# Fitting a nanobody to a DUF1566 domain

How does a binder cover exposed aromatic and methionine side chains when acidic groups lie among them? Burying nonpolar surface is favorable, but burying a carboxylate without a partner is costly. This is the problem posed by the strands, helix and loops of one site on a DUF1566 domain-containing protein from Hyphomicrobiales. All structures and binding effects described here are predicted by computer, not measured.

Target sequence: MRSSILSTLFLSFLLPVSAHAACITPDGAGFVLQGDEATSREHGLTWKRCAIGMEWDAGAQTCSGAARDLGLNEAIDYAGTKGGGWRVPTGQELETLILDTCEGPKIDSVAFPNIAATDFGDGALFWTSSEAMPDMFYFFDFTNGFFDMHSQGFHLSVLLVKDSARR

Starting nanobody: QVKLQESGGGLVQPGESLTLSCAVSVRDFSKATLGWYRQAPGKQREMVASIYSDGSTRYLDSVKGRFTVSRDNTKNTVKLQMNSLKPEDTAIYYCNALRIENGDFKPYWGQGTQVTVSS

Predicted structure:
Amino acid sequence: MRSSILSTLFLSFLLPVSAHAACITPDGAGFVLQGDEATSREHGLTWKRCAIGMEWDAGAQTCSGAARDLGLNEAIDYAGTKGGGWRVPTGQELETLILDTCEGPKIDSVAFPNIAATDFGDGALFWTSSEAMPDMFYFFDFTNGFFDMHSQGFHLSVLLVKDSARR
Amino acid sequence: QVKLQESGGGLVQPGESLTLSCAVSVRDFSKATLGWYRQAPGKQREMVASIYSDGSTRYLDSVKGRFTVSRDNTKNTVKLQMNSLKPEDTAIYYCNALRIENGDFKPYWGQGTQVTVSS
């Protein structure tokens, strides 16, 4: 005698659990913010919050003006005149600022306000002091979070860094 | 072990085309930044084209509109299509891979392939 079990095939899709890291809404939590300086909680680094050429506006709690793009040697010289241990970051140091943000530049915009990423690459390319080969140095693009190399005479933006004071 | 091997160079007349290809052996090819650089006699090596893991590109201004970089993540290859070649494009062309794993910025280079555009 026929047993017709109408098996409704629930196709159990074993959806691969893709390890999609959720994008991040910047909140400044990785930093201690004190005026124009951001101190990383994780990395022993203190950053200027404004790119070279911009000014900290304490009233608005933001950076005003426009970044001044520099050749790498100019940026190193500028950092030297500032004193206090300020320098152009290494590639490894600047990489610590890359953040997979949901919108806007790939950096914590609460800690680093007014980094311009309005068009691909324009105003969002930042020097490192890490040499790839003679006369070519690494930079990061905060538009997409990737790094690349350029001749040191090309004019890019700069965020200054120093080693944090001991607490 | 990382290996890069270029091919497709040669001697051509002005206005002709070449396609360079590079087989790239890196651990995470799909995450690598890939590029083509060139070095003419007596000059510094210069970037020609870069292609990122999201497929976006950058070009040297003098080659924009003539050269196209592409990547194939299934074959682990990067290619440079060079159209409307000029004598000024004569150089050794190098394939490059930048690998980011745990903060490693070390560049990896091929041995280069000669491109000569007769004048």

Numbering runs sequentially along each chain, without an antibody scheme. Mutations are always in the nanobody, and each variant is compared with the parent sequence, the best design up to that point.

## S53D

S53, in CDR2, only grazes target F146. With aspartate here, the variant is predicted to bind far worse and has no reliable pose. A likely cause is the added negative charge, beside the binder's own D54 and facing an acidic, aromatic surface.

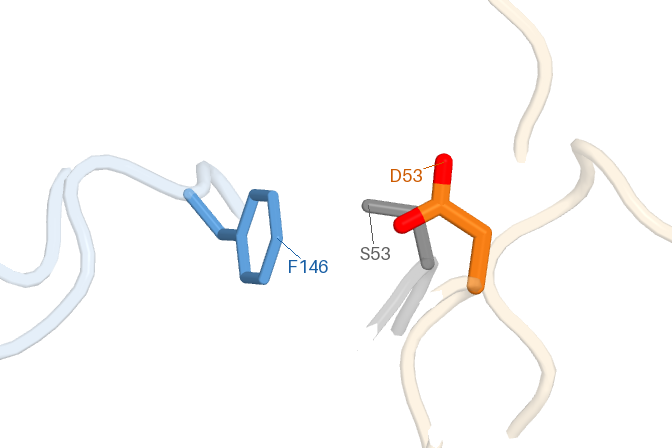
S53D beside target F146, with the old side chain gray, the new one orange and target residues blue. Each close-up shows one of several predicted models, with close polar atoms joined by dashes; the text counts only contacts that most of the models share.

## G103S

G103, in CDR3, lightly touches target Q92 and E95. Computed binding is essentially unchanged, so glycine stays. The serine packs on Q92 and hydrogen-bonds to E95, but binder R58 loses its contact with target L125 and its salt bridge to D141, which may cancel the gain.

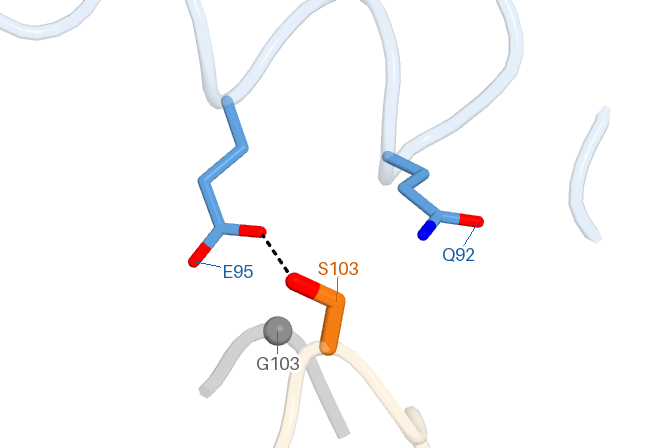
G103S with target Q92 and E95.

## P107I

P107, in CDR3, brushes target A132 and Y138. The isoleucine variant is predicted to bind better and becomes the parent sequence. I107 packs on target M149, plausibly because its branched side chain reaches nonpolar surface that the proline ring cannot. Contacts also change elsewhere: binder T33 gains a hydrogen bond to the backbone of target F147, while binder F105 loses its backbone bond to target Y138.

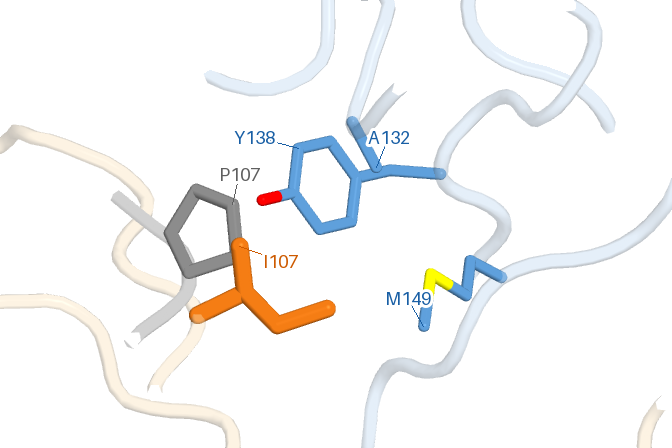
P107I with target A132, Y138 and M149.

## T33V and S50N

T33, in CDR1, hydrogen-bonds to the backbone of target F147, and S50, in CDR2, to target D148. Predicted binding is much weaker. Valine has no hydroxyl and barely reaches F147. N50 still bonds to D148, but binder Y52 stops packing there, perhaps displaced by the larger amide. Either mutation could be responsible.

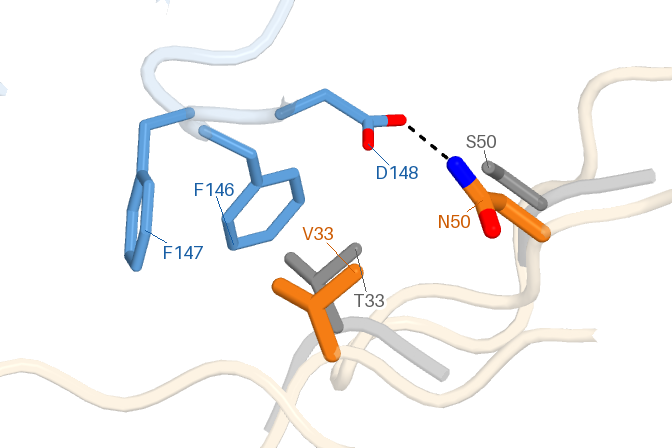
T33V and S50N with target F146, F147 and D148.

## R58L, L98F and K106L

In this parent sequence, R58 of CDR2 packs on target F139 and forms a salt bridge with D148. In CDR3, L98 lies against target F147 and D148, and K106 skims Y138. The variant comes out ahead in the prediction, and all three mutations are carried forward.

The pose shifts. L58 packs on target L125 and F139, F98 keeps the leucine's partners, and L106 makes no lasting contact. Framework residues Y37 and R45 gain hydrogen bonds involving target M149 and S151. Better nonpolar coverage may outweigh the lost salt bridge, though no single mutation can be credited.

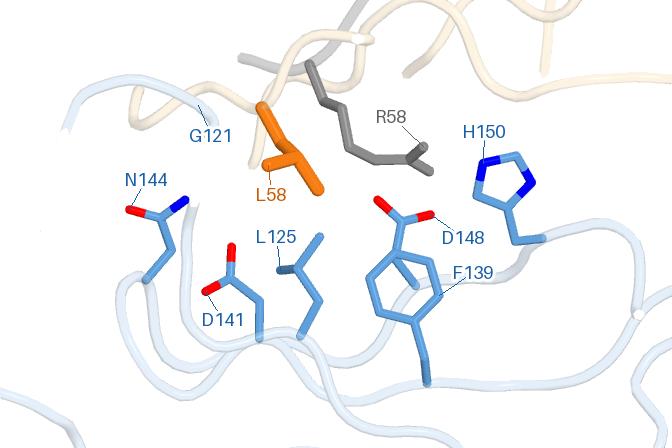
R58L with nearby target residues, including L125, F139 and D148.

## L58P and F105L

L58 rests on target L125 and F139, and F105, in CDR3, on Y138 and F147. Computed binding goes down sharply. P58 leaves both partners and merely grazes target D148, while L105 retains only Y138. Both changes probably uncover hydrophobic surface, and proline may also distort the strand.

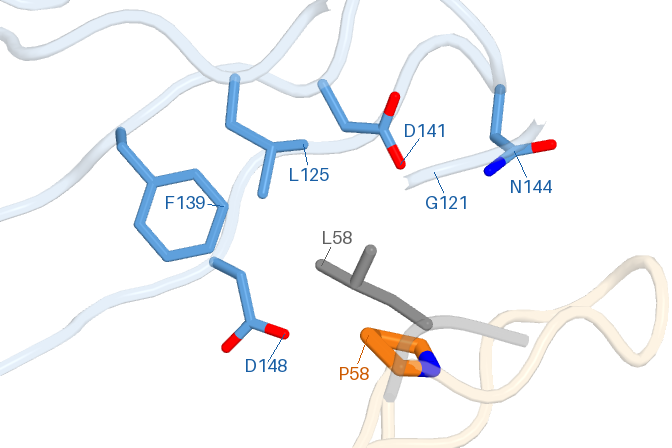
L58P with target L125, F139, D148 and their neighbors.

## Y52E, S56D and L58Y

In CDR2, Y52 packs on target N144, F146 and D148 and hydrogen-bonds to D148. S56 touches target N144, and L58 covers L125 and F139. This variant falls far behind in the prediction, with no dependable pose. New carboxylates near an acidic patch are a plausible cause, as are the loss of the ring at 52 and the added bulk at 58.

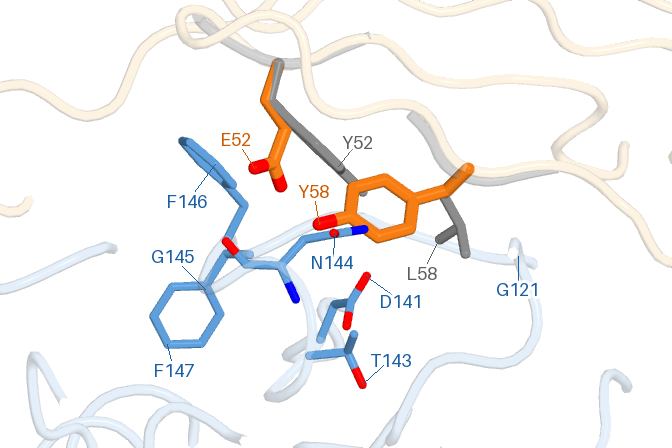
Y52E and L58Y, laid onto the earlier design's pose, near target D141, N144 and F146.

## S50E

S50 hydrogen-bonds to target D148. Glutamate alone makes predicted binding far weaker, and the model cannot place the binder with confidence. Replacing a small donor with a longer, negative side chain would be expected to both crowd and repel the aspartate.

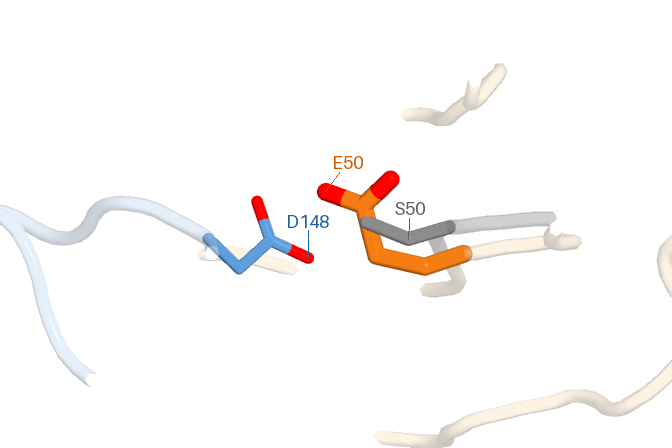
S50E with target D148.

## T33N and I100S

Neither T33 nor I100, in CDR3, holds a steady target contact in the current parent sequence. Computed binding goes up, and both mutations are kept. N33 packs on target F146, while S100 hydrogen-bonds to E95 and packs on F147. A hydroxyl probably suits this border between an acid and a ring. Binder R45 also settles on target M133 and M136, although the framework hydrogen bonds to M149 and S151 disappear. The two mutations' shares cannot be separated.

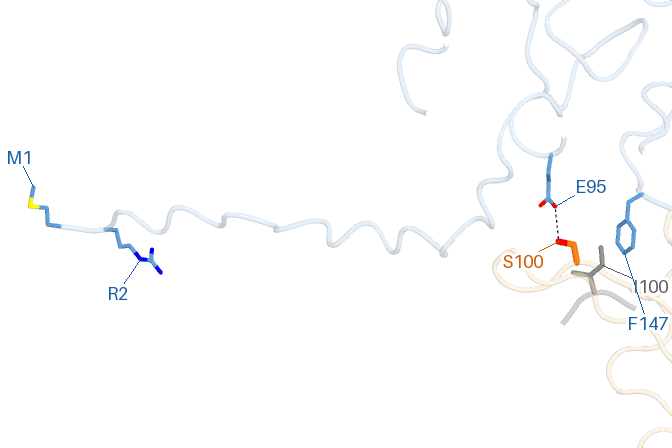
I100S with target residues including E95 and F147.

## Y52V and L58N

Y52 lies on target F146 and bonds to D148, while L58 covers L125 and F139. The variant is predicted to bind much worse, and no trustworthy pose emerges. Valine offers neither ring nor hydroxyl, and asparagine is polar where leucine met nonpolar partners, so both may contribute.

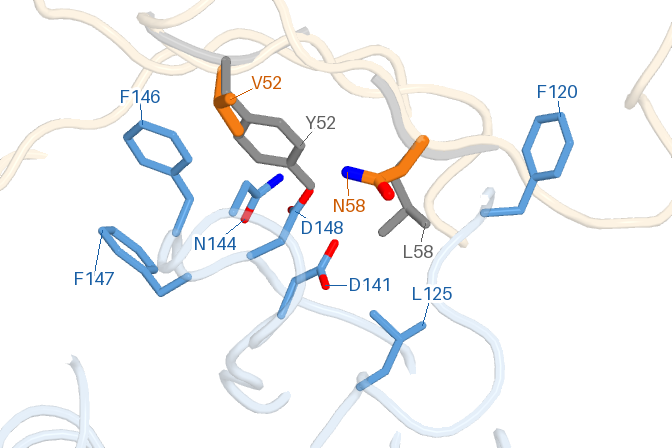
L58N and Y52V, laid onto the earlier design's pose, with target L125, F146 and D148.

## D54N, F98L and I107P

D54 touches target F146. F98 packs on target F147, D148 and M149, and I107 on A132, Y138 and M149. Computed binding drops steeply. N54 keeps its contact, but L98 loses D148 and P107 retains only M149. Thinner CDR3 packing is the likely explanation, consistent with the earlier result for P107I alone.

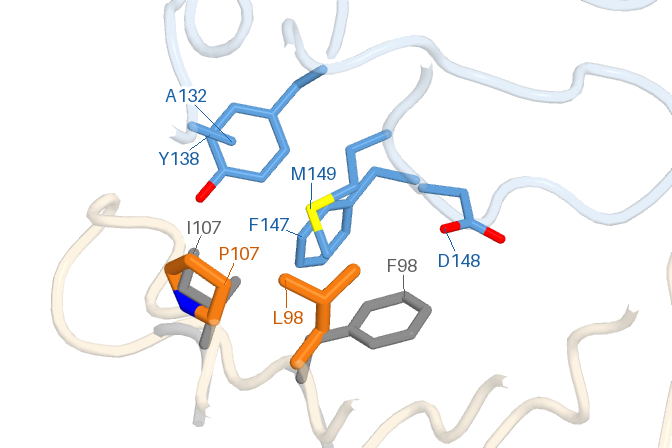
F98L and I107P with target A132, Y138, F147, D148 and M149.

## N33L and G103Y

N33 packs on target F146, and the backbone of G103 hydrogen-bonds to target Q92. The pair comes out far behind in the prediction and yields no convincing pose. Serine was tolerated at 103 in an earlier parent sequence, so tyrosine may simply be too large beside the target helix, but N33L could also be at fault.

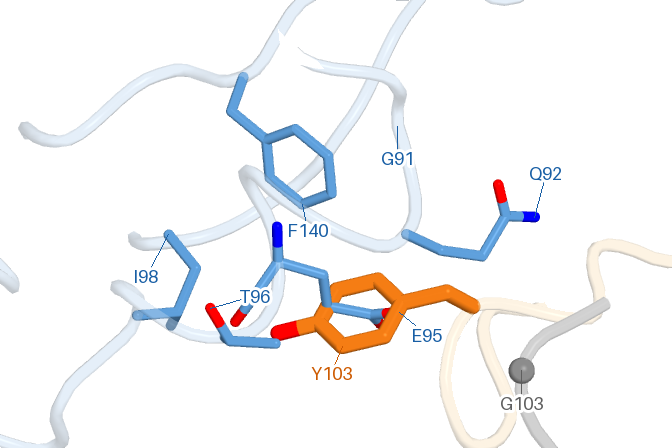
G103Y, laid onto the earlier design's pose, near target G91, Q92 and E95.

## S50N, L58W and R99K

S50 bonds to target D148, L58 packs on L125 and F139, and R99, in CDR3, hardly touches F147. Predicted binding is far weaker, and the pose is uncertain. Enlarging both 50 and 58 may overfill the CDR2 face. The effect of the conservative R99K is unknown.

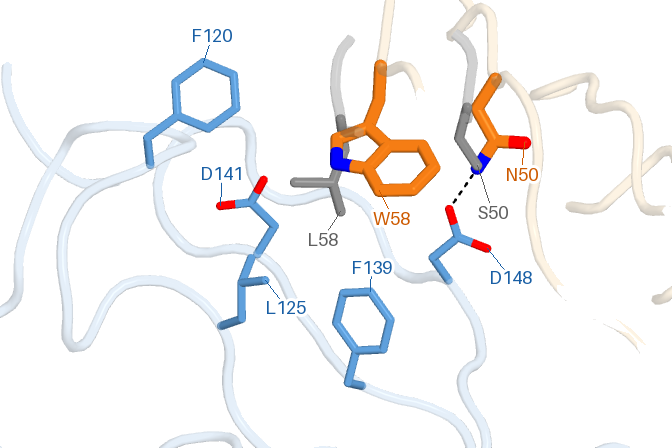
L58W and S50N with target residues including L125, F139 and D148.

## S53T and F105L

S53 just reaches target F146, whereas F105 nestles among target G91, Q92, Y138, F140 and F147. Computed binding goes down by a wide margin. T53 remains peripheral, but L105 keeps only Y138 and F147, and binder S100 and G103 lose their hydrogen bonds to target E95 and Q92. This suggests that the phenyl ring helps hold CDR3 against the helix, although F105L is not tested alone.

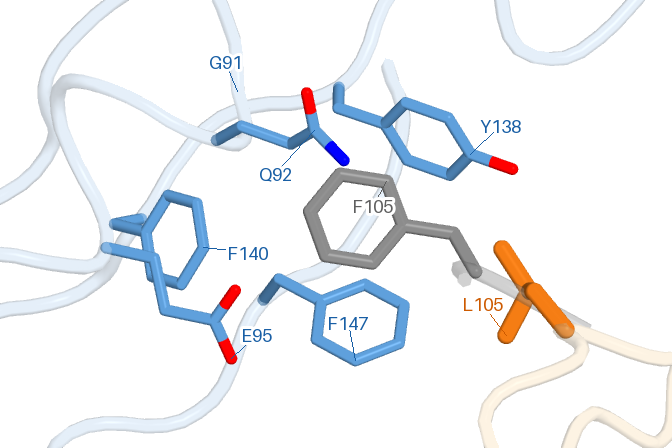
F105L with target G91, Q92, E95, Y138, F140 and F147.

## S50A, S53N and I107P

S50 bonds to target D148, S53 grazes F146, and I107 packs on A132, Y138 and M149. The variant is predicted to bind far worse and lacks a credible pose. Alanine cannot supply the hydrogen bond and proline undoes an earlier gain, so two separate regions probably suffer.

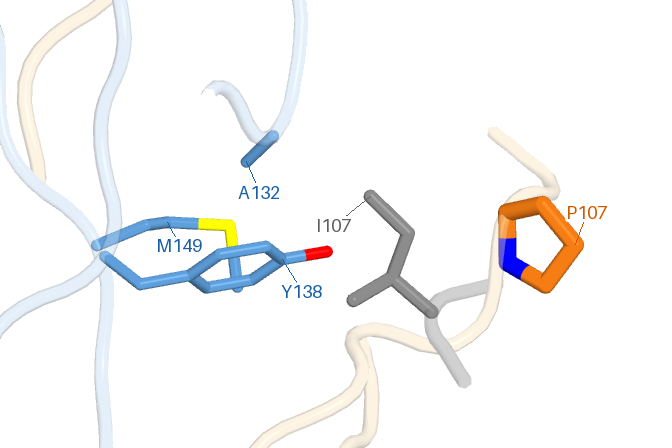
I107P, laid onto the earlier design's pose, with target A132, Y138 and M149.

## S53N, L58Y and S100T

S53 sits at the edge of target F146, L58 on L125 and F139, and S100 against F147, bonded to E95. Predicted binding is much weaker, with no well-defined pose. Each replacement is larger, so crowding is possible, but there are no contacts to show where.

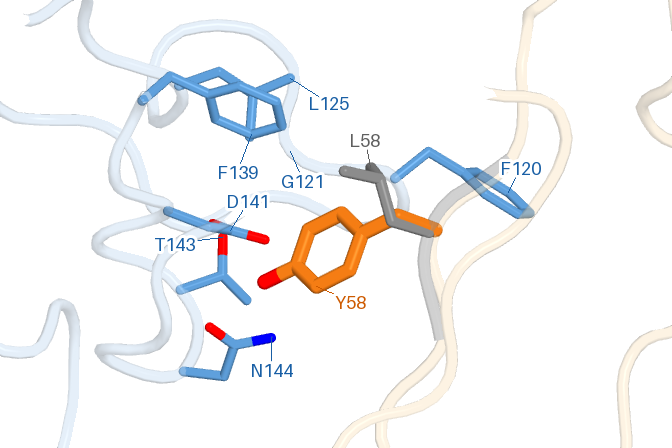
L58Y, laid onto the earlier design's pose, near target F120, L125 and F139.

## Y52V and S100R

Y52 engages target F146 and D148, and S100 engages E95 and F147. The variant lands far behind in the prediction, without a reliable pose. Arginine could in principle pair with E95, but it may not fit, or any benefit may be swamped by losing the tyrosine.

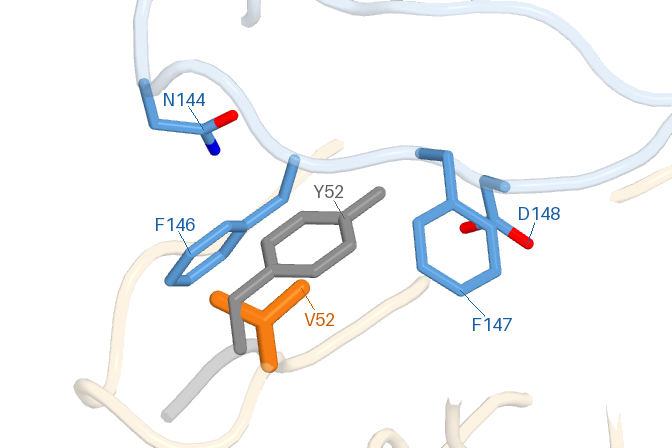
Y52V with target N144, F146, F147 and D148.

## The resulting design

The best design carries T33N, R58L, L98F, I100S, K106L and P107I. It is predicted to bind far better than the starting nanobody, with a confidently modelled interface.

Final sequence: QVKLQESGGGLVQPGESLTLSCAVSVRDFSKANLGWYRQAPGKQREMVASIYSDGSTLYLDSVKGRFTVSRDNTKNTVKLQMNSLKPEDTAIYYCNAFRSENGDFLIYWGQGTQVTVSS

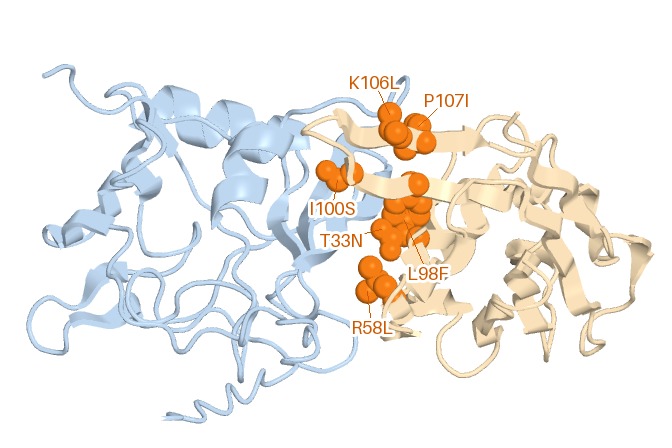
The final complex, with the target pale blue, the binder pale orange and side chains that differ from the start as orange spheres.

## What this target wants from a binder

The predictions favor close hydrophobic packing from CDR3: phenylalanine at 105 between the target helix and Y138, F140 and F147, phenylalanine at 98 over F147 and M149, and isoleucine at 107 against A132, Y138 and M149. Leucine at 58 covers target L125 and F139, and framework residues Y37, R45 and W109 together cover the target's M133, M136 and M149.

At the acidic groups, the predictions favor neutral hydroxyl donors. Binder S50 and Y52, joined by Y37, serve target D148, and binder S100 serves E95. The ring of Y52 also packs on target F146, as does binder N33.

The clearest things to avoid are negative charge at 50 or 53 and proline at 107. Variants that replace Y52, shrink F105, put tyrosine at 103, or give position 58 an aromatic, asparagine or proline also fare poorly in the predictions, but always alongside other mutations, so those warnings are less certain.